# A nanobody interface with a DUF402 domain-containing protein

The target was a DUF402 domain-containing protein from Chloroflexota, possibly a single domain of it, and the binder was a nanobody. All structures and outcomes below were computed from models of the interface, and none was measured.

Target sequence: MITVVKQNPLGEAKVQYQGEIVERTSHKVIIQAYWSRTTKNLGYTSFEPGDRFIEYYYSNRWFNIFDIASTDGERKGWYCNIAEPAVIFDNRIEQVDLLLDVWVTPKGETLILDEDE

Starting nanobody sequence: EVQLVESGGGLVQPGGSLRLSCAASGRISSNVVMGWYRQAPGKGRELVAGINSDEVVLGYADSVKGRFTISRDNAKNTLYLQMNSLRPEDTAVYYCAFVTIPLVGGELYIDVYWGQGTLVTVSS

The site on the target was a largely nonpolar face of strands, including Phe63, Ile65, Trp78, Cys80, Ile82 and Ile112, bordered by loops carrying Trp62, Arg75 and Leu98. Residues are numbered sequentially along each chain, not by an antibody scheme. Every mutation was in the binder, and each candidate was made from, and compared with, the best design so far.

## The base of CDR3 and the CDR2 flank

The first candidate carried Val112Leu, at a CDR3 position that rested against target Trp62 and Phe63. With this mutation, predicted binding came out weaker, and it was dropped. Leucine kept Trp62 but exchanged Phe63 for Ile82, suggesting that the longer side chain sat differently beside the aromatic pair.

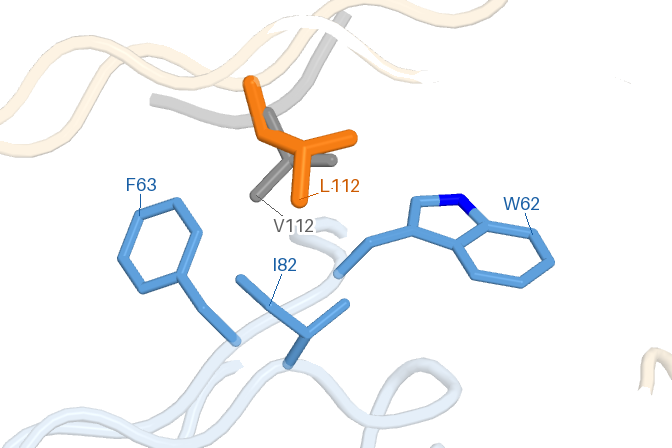
Val112Leu beside target Trp62, Phe63 and Ile82, with the old side chain gray, the new one orange and target residues blue. In every panel, a dashed line is a polar contact in that particular model; a bond that most other predictions lack is treated as absent in the text.

Leu58Gly removed a CDR2 side chain that lay against target Ile112. The variant was predicted to be the stronger binder and became the best design so far. Glycine only grazed Ile112, but binder Asn31 gained a hydrogen bond to the backbone of target Gly108, and binder Val33 shifted from target Leu100 toward Val102 and Thr110. Removing bulk may have let CDR1 settle closer.

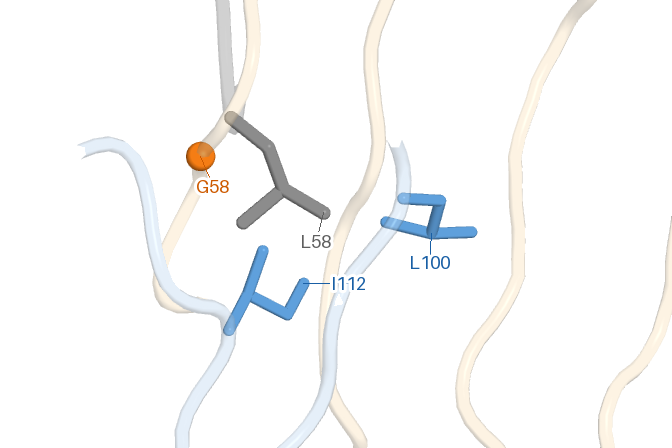
Leu58Gly with target Leu100 and Ile112.

Val112Leu was then tried on this background, where valine still touched target Trp62 and Phe63. Its modelled affinity was lower, and valine stayed. Leucine now reached both aromatics and Ile82, while binder Leu108 lost target Ile65. The extra length may have displaced the loop.

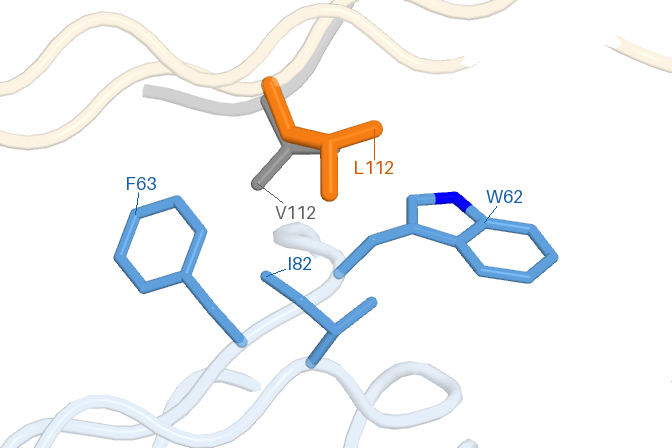
Val112Leu with target Trp62, Phe63 and Ile82.

## The strand face and the loops covering it

The next candidate combined Val33His, Gly59Ala and Leu108Lys. Val33 had contacted target Val102, Thr110 and Ile112, Gly59 had brushed Asp114, and Leu108 had covered Ile65, Trp78 and Val104. Together the mutations sharply reduced predicted binding and were discarded. No reliable bound arrangement emerged, so new contacts could not be assigned. Placing histidine and a charged lysine against nonpolar surface was a plausible cause.

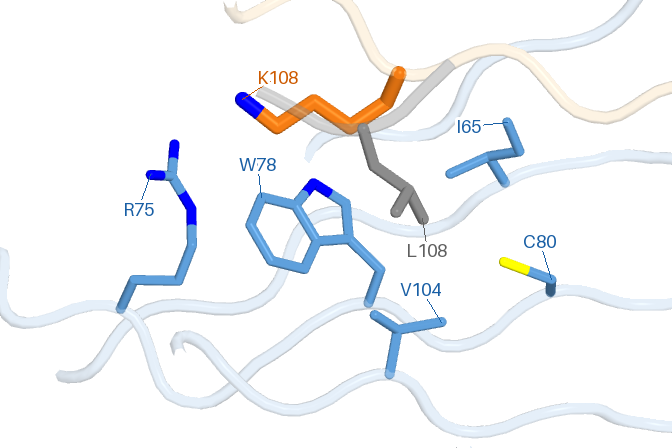
Leu108Lys with target Ile65, Arg75, Trp78, Cys80 and Val104.

Val32Asn, Leu103Val and Ile110Leu were introduced together. Val32 had no stable partner, Leu103 touched target Trp78 and Lys107, and Ile110 touched Phe63, Ile65 and Cys80. The computed verdict was improved binding, and all three were carried forward. Asn32 also lacked a partner, Val103 met target Trp78 and Gly108, and Leu110 kept Phe63 and Cys80. The reshaped nonpolar side chains may have fitted better, although no mutation could be credited individually.

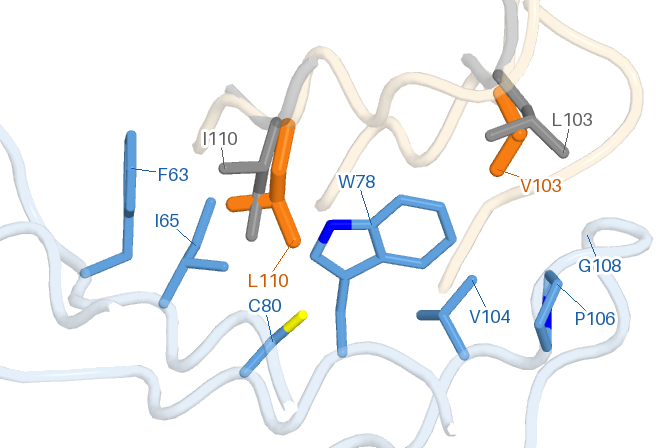
Leu103Val and Ile110Leu with target residues including Phe63, Trp78, Cys80 and Gly108.

Val99Ile enlarged a CDR3 residue in contact with target Ile82. Predicted binding came out about equal, so valine was retained. Isoleucine made the same contact, and its additional carbon was apparently tolerated without benefit.

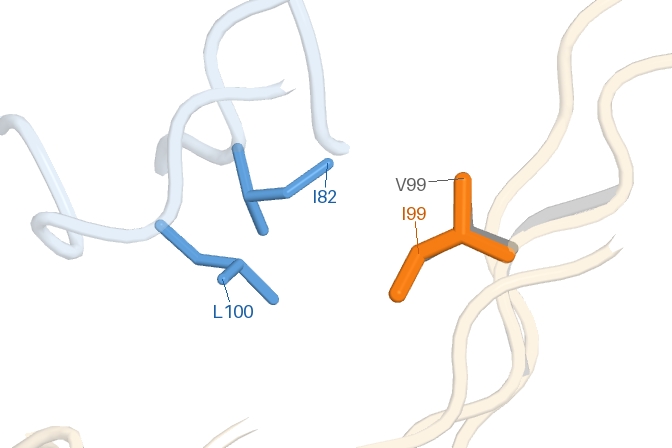
Val99Ile with target Ile82 and Leu100.

Another candidate joined Gly50Trp, Leu108Val and Leu110Ile. Gly50 had lain just within reach of target Leu100 and Ile112, Leu108 against Ile65 and Trp78, and Leu110 against Phe63 and Cys80. This variant was modelled as a much weaker binder and was set aside. Trp50 reached target Leu100 and Asp114, and both CDR3 positions kept their partners, with Ile110 adding Ile65. However, binder Asn31 lost its hydrogen bond, and binder Val33 and Leu47 lost target Val102 and Leu100, respectively. The large indole may have wedged that flank apart.

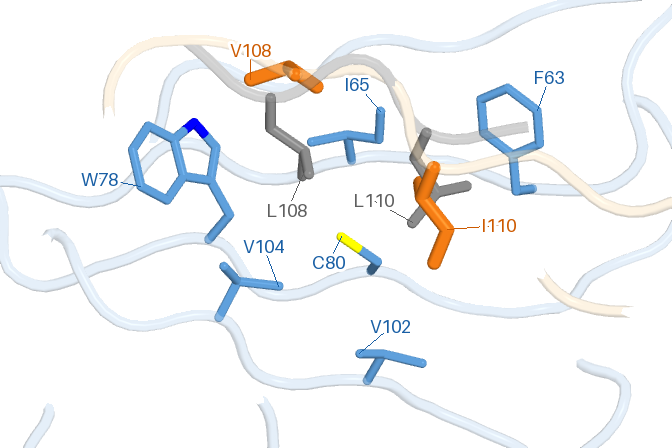
Leu110Ile and Leu108Val with target residues including Phe63, Ile65, Trp78 and Cys80.

Asn52Phe, Ile101Gln and Leu108Val replaced residues touching, respectively, target Ile112, Val104 with Thr110, and Ile65 with Trp78. Introduced together, they severely compromised predicted affinity and were not kept. Phe52 and Val108 retained those partners, but Gln101 found no stable contact, the nanobody shifted, and the same Asn31, Val33 and Leu47 interactions disappeared. A polar amide may have been a poor substitute for isoleucine, though its effect was not isolated.

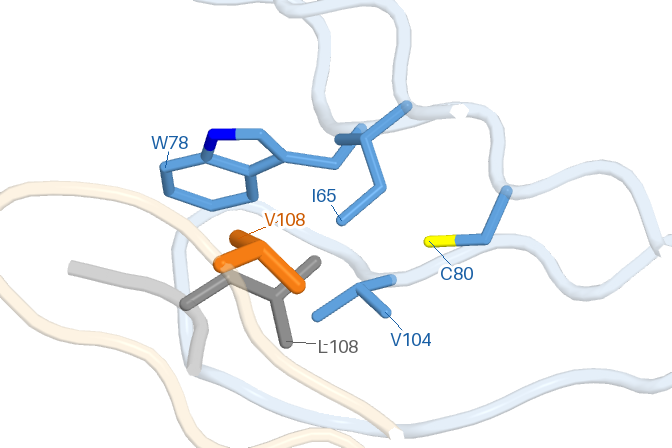
Leu108Val with target Ile65, Trp78, Cys80 and Val104.

Val33Ile, Val99Thr and Val103Leu altered valines that contacted, in turn, target Val102 with Ile112, Ile82, and Trp78 with Gly108. Their combined effect was to reduce predicted binding, and the valines stayed. Ile33 kept its partners, Leu103 traded target Gly108 for Lys107, and Thr99 scarcely reached Ile82. Binder Tyr37 also lost its hydrogen bond to the backbone of target Leu98. Threonine's hydroxyl may have suited the nonpolar Ile82 less well than valine's methyl.

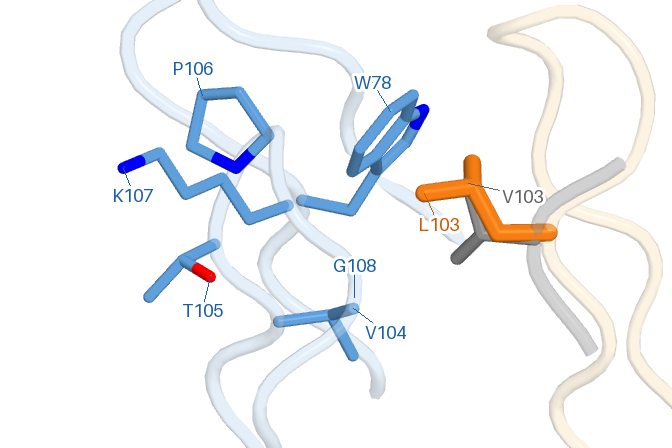
Val103Leu with target residues including Trp78, Lys107 and Gly108.

Val99Tyr placed an aromatic ring at the position facing target Ile82. Computed binding worsened greatly, and the mutation was rejected. Tyrosine still touched Ile82 and neighbouring binder residues gained contacts, so the contacts alone did not explain the loss. Given that isoleucine was tolerated, the ring was probably too large.

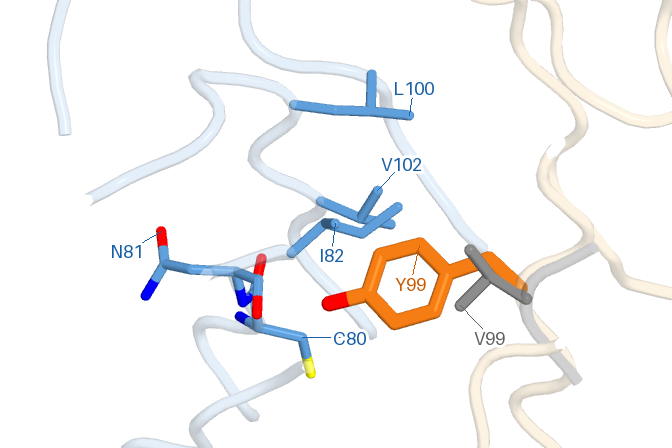
Val99Tyr with target residues including Cys80, Ile82 and Leu100.

## The body and tip of CDR3

Thr100Asn changed a CDR3 residue with no persistent target contact. With it, predicted binding came out stronger, and this candidate became the best design so far. Asparagine made no persistent contact either, leaving the gain unexplained at the interface; an effect on loop conformation was possible.

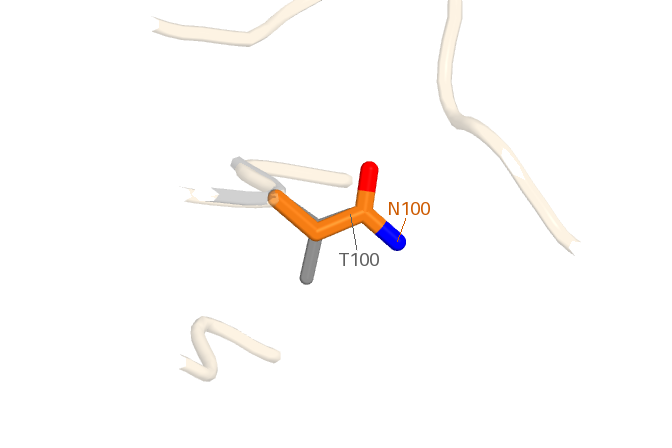
Thr100Asn, with no target residue near enough to be drawn.

Leu108Phe enlarged the side chain lying over target Ile65 and Trp78. The variant was predicted to bind far more weakly, and leucine was kept. The ring added target Cys80 and Val104, but binder Val103 lost Trp78 and Gly108, and binder Glu107 lost its salt bridge to target Arg75. Phenylalanine seemed to gain its own contacts by displacing the rest of the loop.

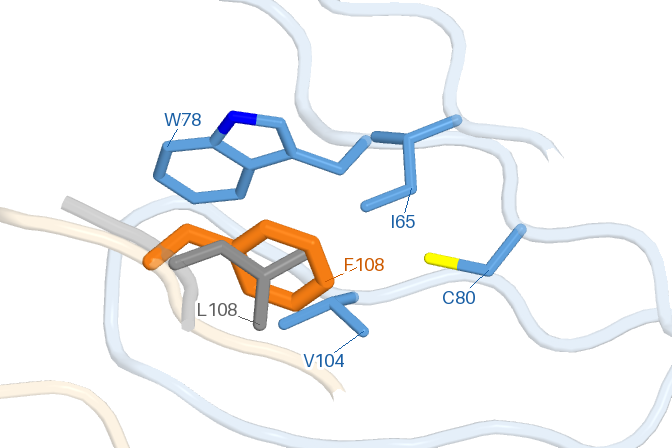
Leu108Phe with target Ile65, Trp78, Cys80 and Val104.

Ile51Leu and Gly58Ile, at CDR2 positions that only skimmed target Ile112, were combined with Leu108Asn at the Ile65 and Trp78 patch. Modelled affinity fell steeply, and the set was discarded. Ile58 touched target Leu100, Ile112 and Asp114, whereas Leu51 and Asn108 had no stable partners. The nanobody moved and binder Asn31 lost its hydrogen bond. Both renewed bulk at position 58 and polarity at 108 could have contributed.

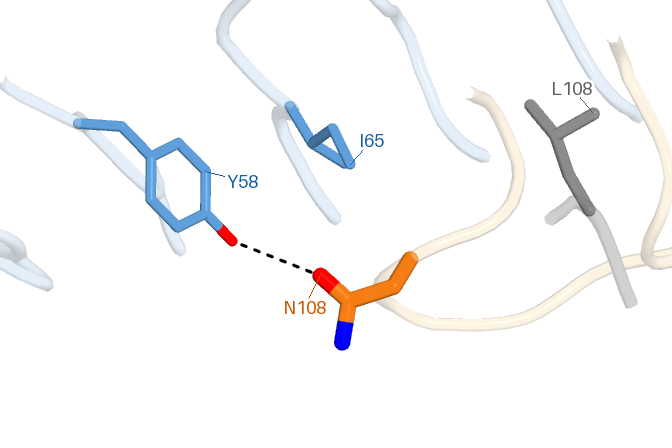
Leu108Asn with target Tyr58 and Ile65, the old binder overlaid on the new pose.

Val99Thr and Val103Leu were next combined with Val104Ile. Val99 had touched target Ile82, Val103 had touched Trp78 and Gly108, and binder Val104 had no regular partner. The mutations reduced predicted binding and were not adopted. Thr99 kept Ile82, Leu103 kept only Trp78, and Ile104 remained unengaged. Binder Tyr37 again lost its hydrogen bond, which pointed to the two recurring mutations without distinguishing between them.

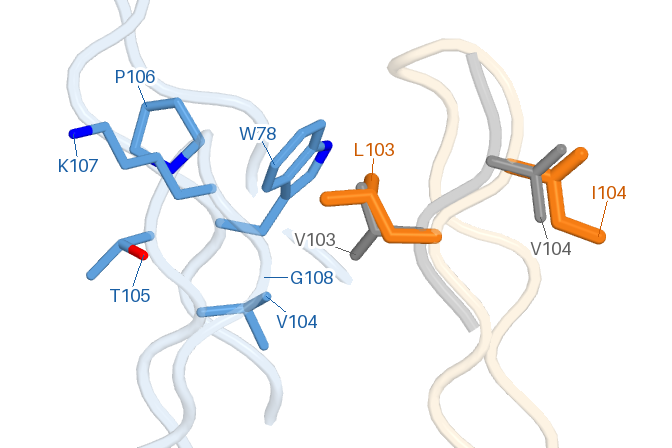
Val103Leu and Val104Ile with target residues including Trp78, Lys107 and Gly108.

Gly106Tyr added a side chain where the binder's backbone hydrogen-bonded to target Arg75. Computed binding held about steady, and glycine stayed. The bond persisted and the ring found no partner, consistent with an interaction that depended on the main chain.

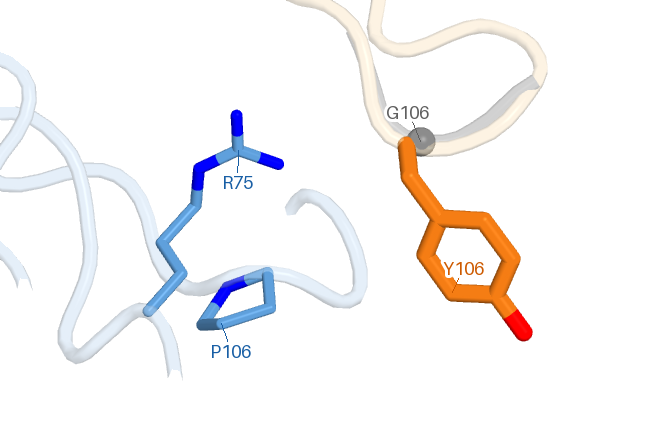
Gly106Tyr with target Arg75 and Pro106.

Ile101Asp, Glu107Tyr and Leu110Phe were tested together. Ile101 had touched target Val104 and Thr110, Glu107 had paired with Arg75, and Leu110 had covered Phe63, Ile65 and Cys80. Predicted binding came out much weaker, and none was retained. Asp101 stayed beside target Val104 and hydrogen-bonded to Thr110, Phe110 kept leucine's partners, and Tyr107 made no stable contact. Losing the salt bridge while placing a carboxylate against nonpolar surface probably outweighed the new bond.

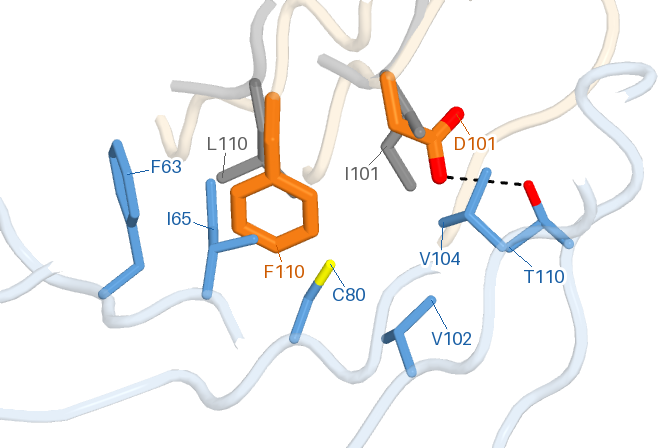
Leu110Phe and Ile101Asp with target residues including Phe63, Cys80, Val104 and Thr110.

## What the target favored

The best design overall carried Val32Asn, Leu58Gly, Thr100Asn, Leu103Val and Ile110Leu. It was predicted to bind far better than the starting nanobody, with a confidently modelled interface.

Final nanobody sequence: EVQLVESGGGLVQPGGSLRLSCAASGRISSNNVMGWYRQAPGKGRELVAGINSDEVVGGYADSVKGRFTISRDNAKNTLYLQMNSLRPEDTAVYYCAFVNIPVVGGELYLDVYWGQGTLVTVSS

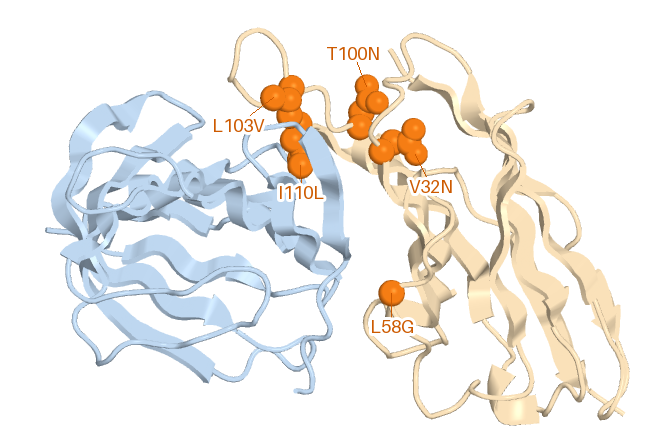
The final complex, with the target pale blue, the binder pale orange and the side chains that differ from the start as orange spheres.

The predictions favored moderately sized aliphatic side chains across the target's strand face: binder Val99 at Ile82, Ile101 at Val104 and Thr110, Val103 at Trp78, Leu108 at Ile65 and Trp78, Leu110 at Phe63, Ile65 and Cys80, and Val112 at Trp62 and Phe63. Binder Val33, Leu47 and Trp114 extended this nonpolar cover. Around it, binder Asn31, Tyr37 and Asn52 hydrogen-bonded to the target backbone, while the acidic Glu107 and Asp111 paired with target Arg75 and Arg61. Glycine was preferred at binder position 58 and asparagine at 100.

The clearest substitutions to avoid were tyrosine at binder position 99, phenylalanine at 108 and leucine at 112. Polar residues at 101 or 108 and added bulk in CDR2 also looked unfavorable, mostly on the evidence of combined mutations. Overall, the models favored side chains that fitted the nonpolar face while leaving the surrounding hydrogen bonds and salt bridges intact.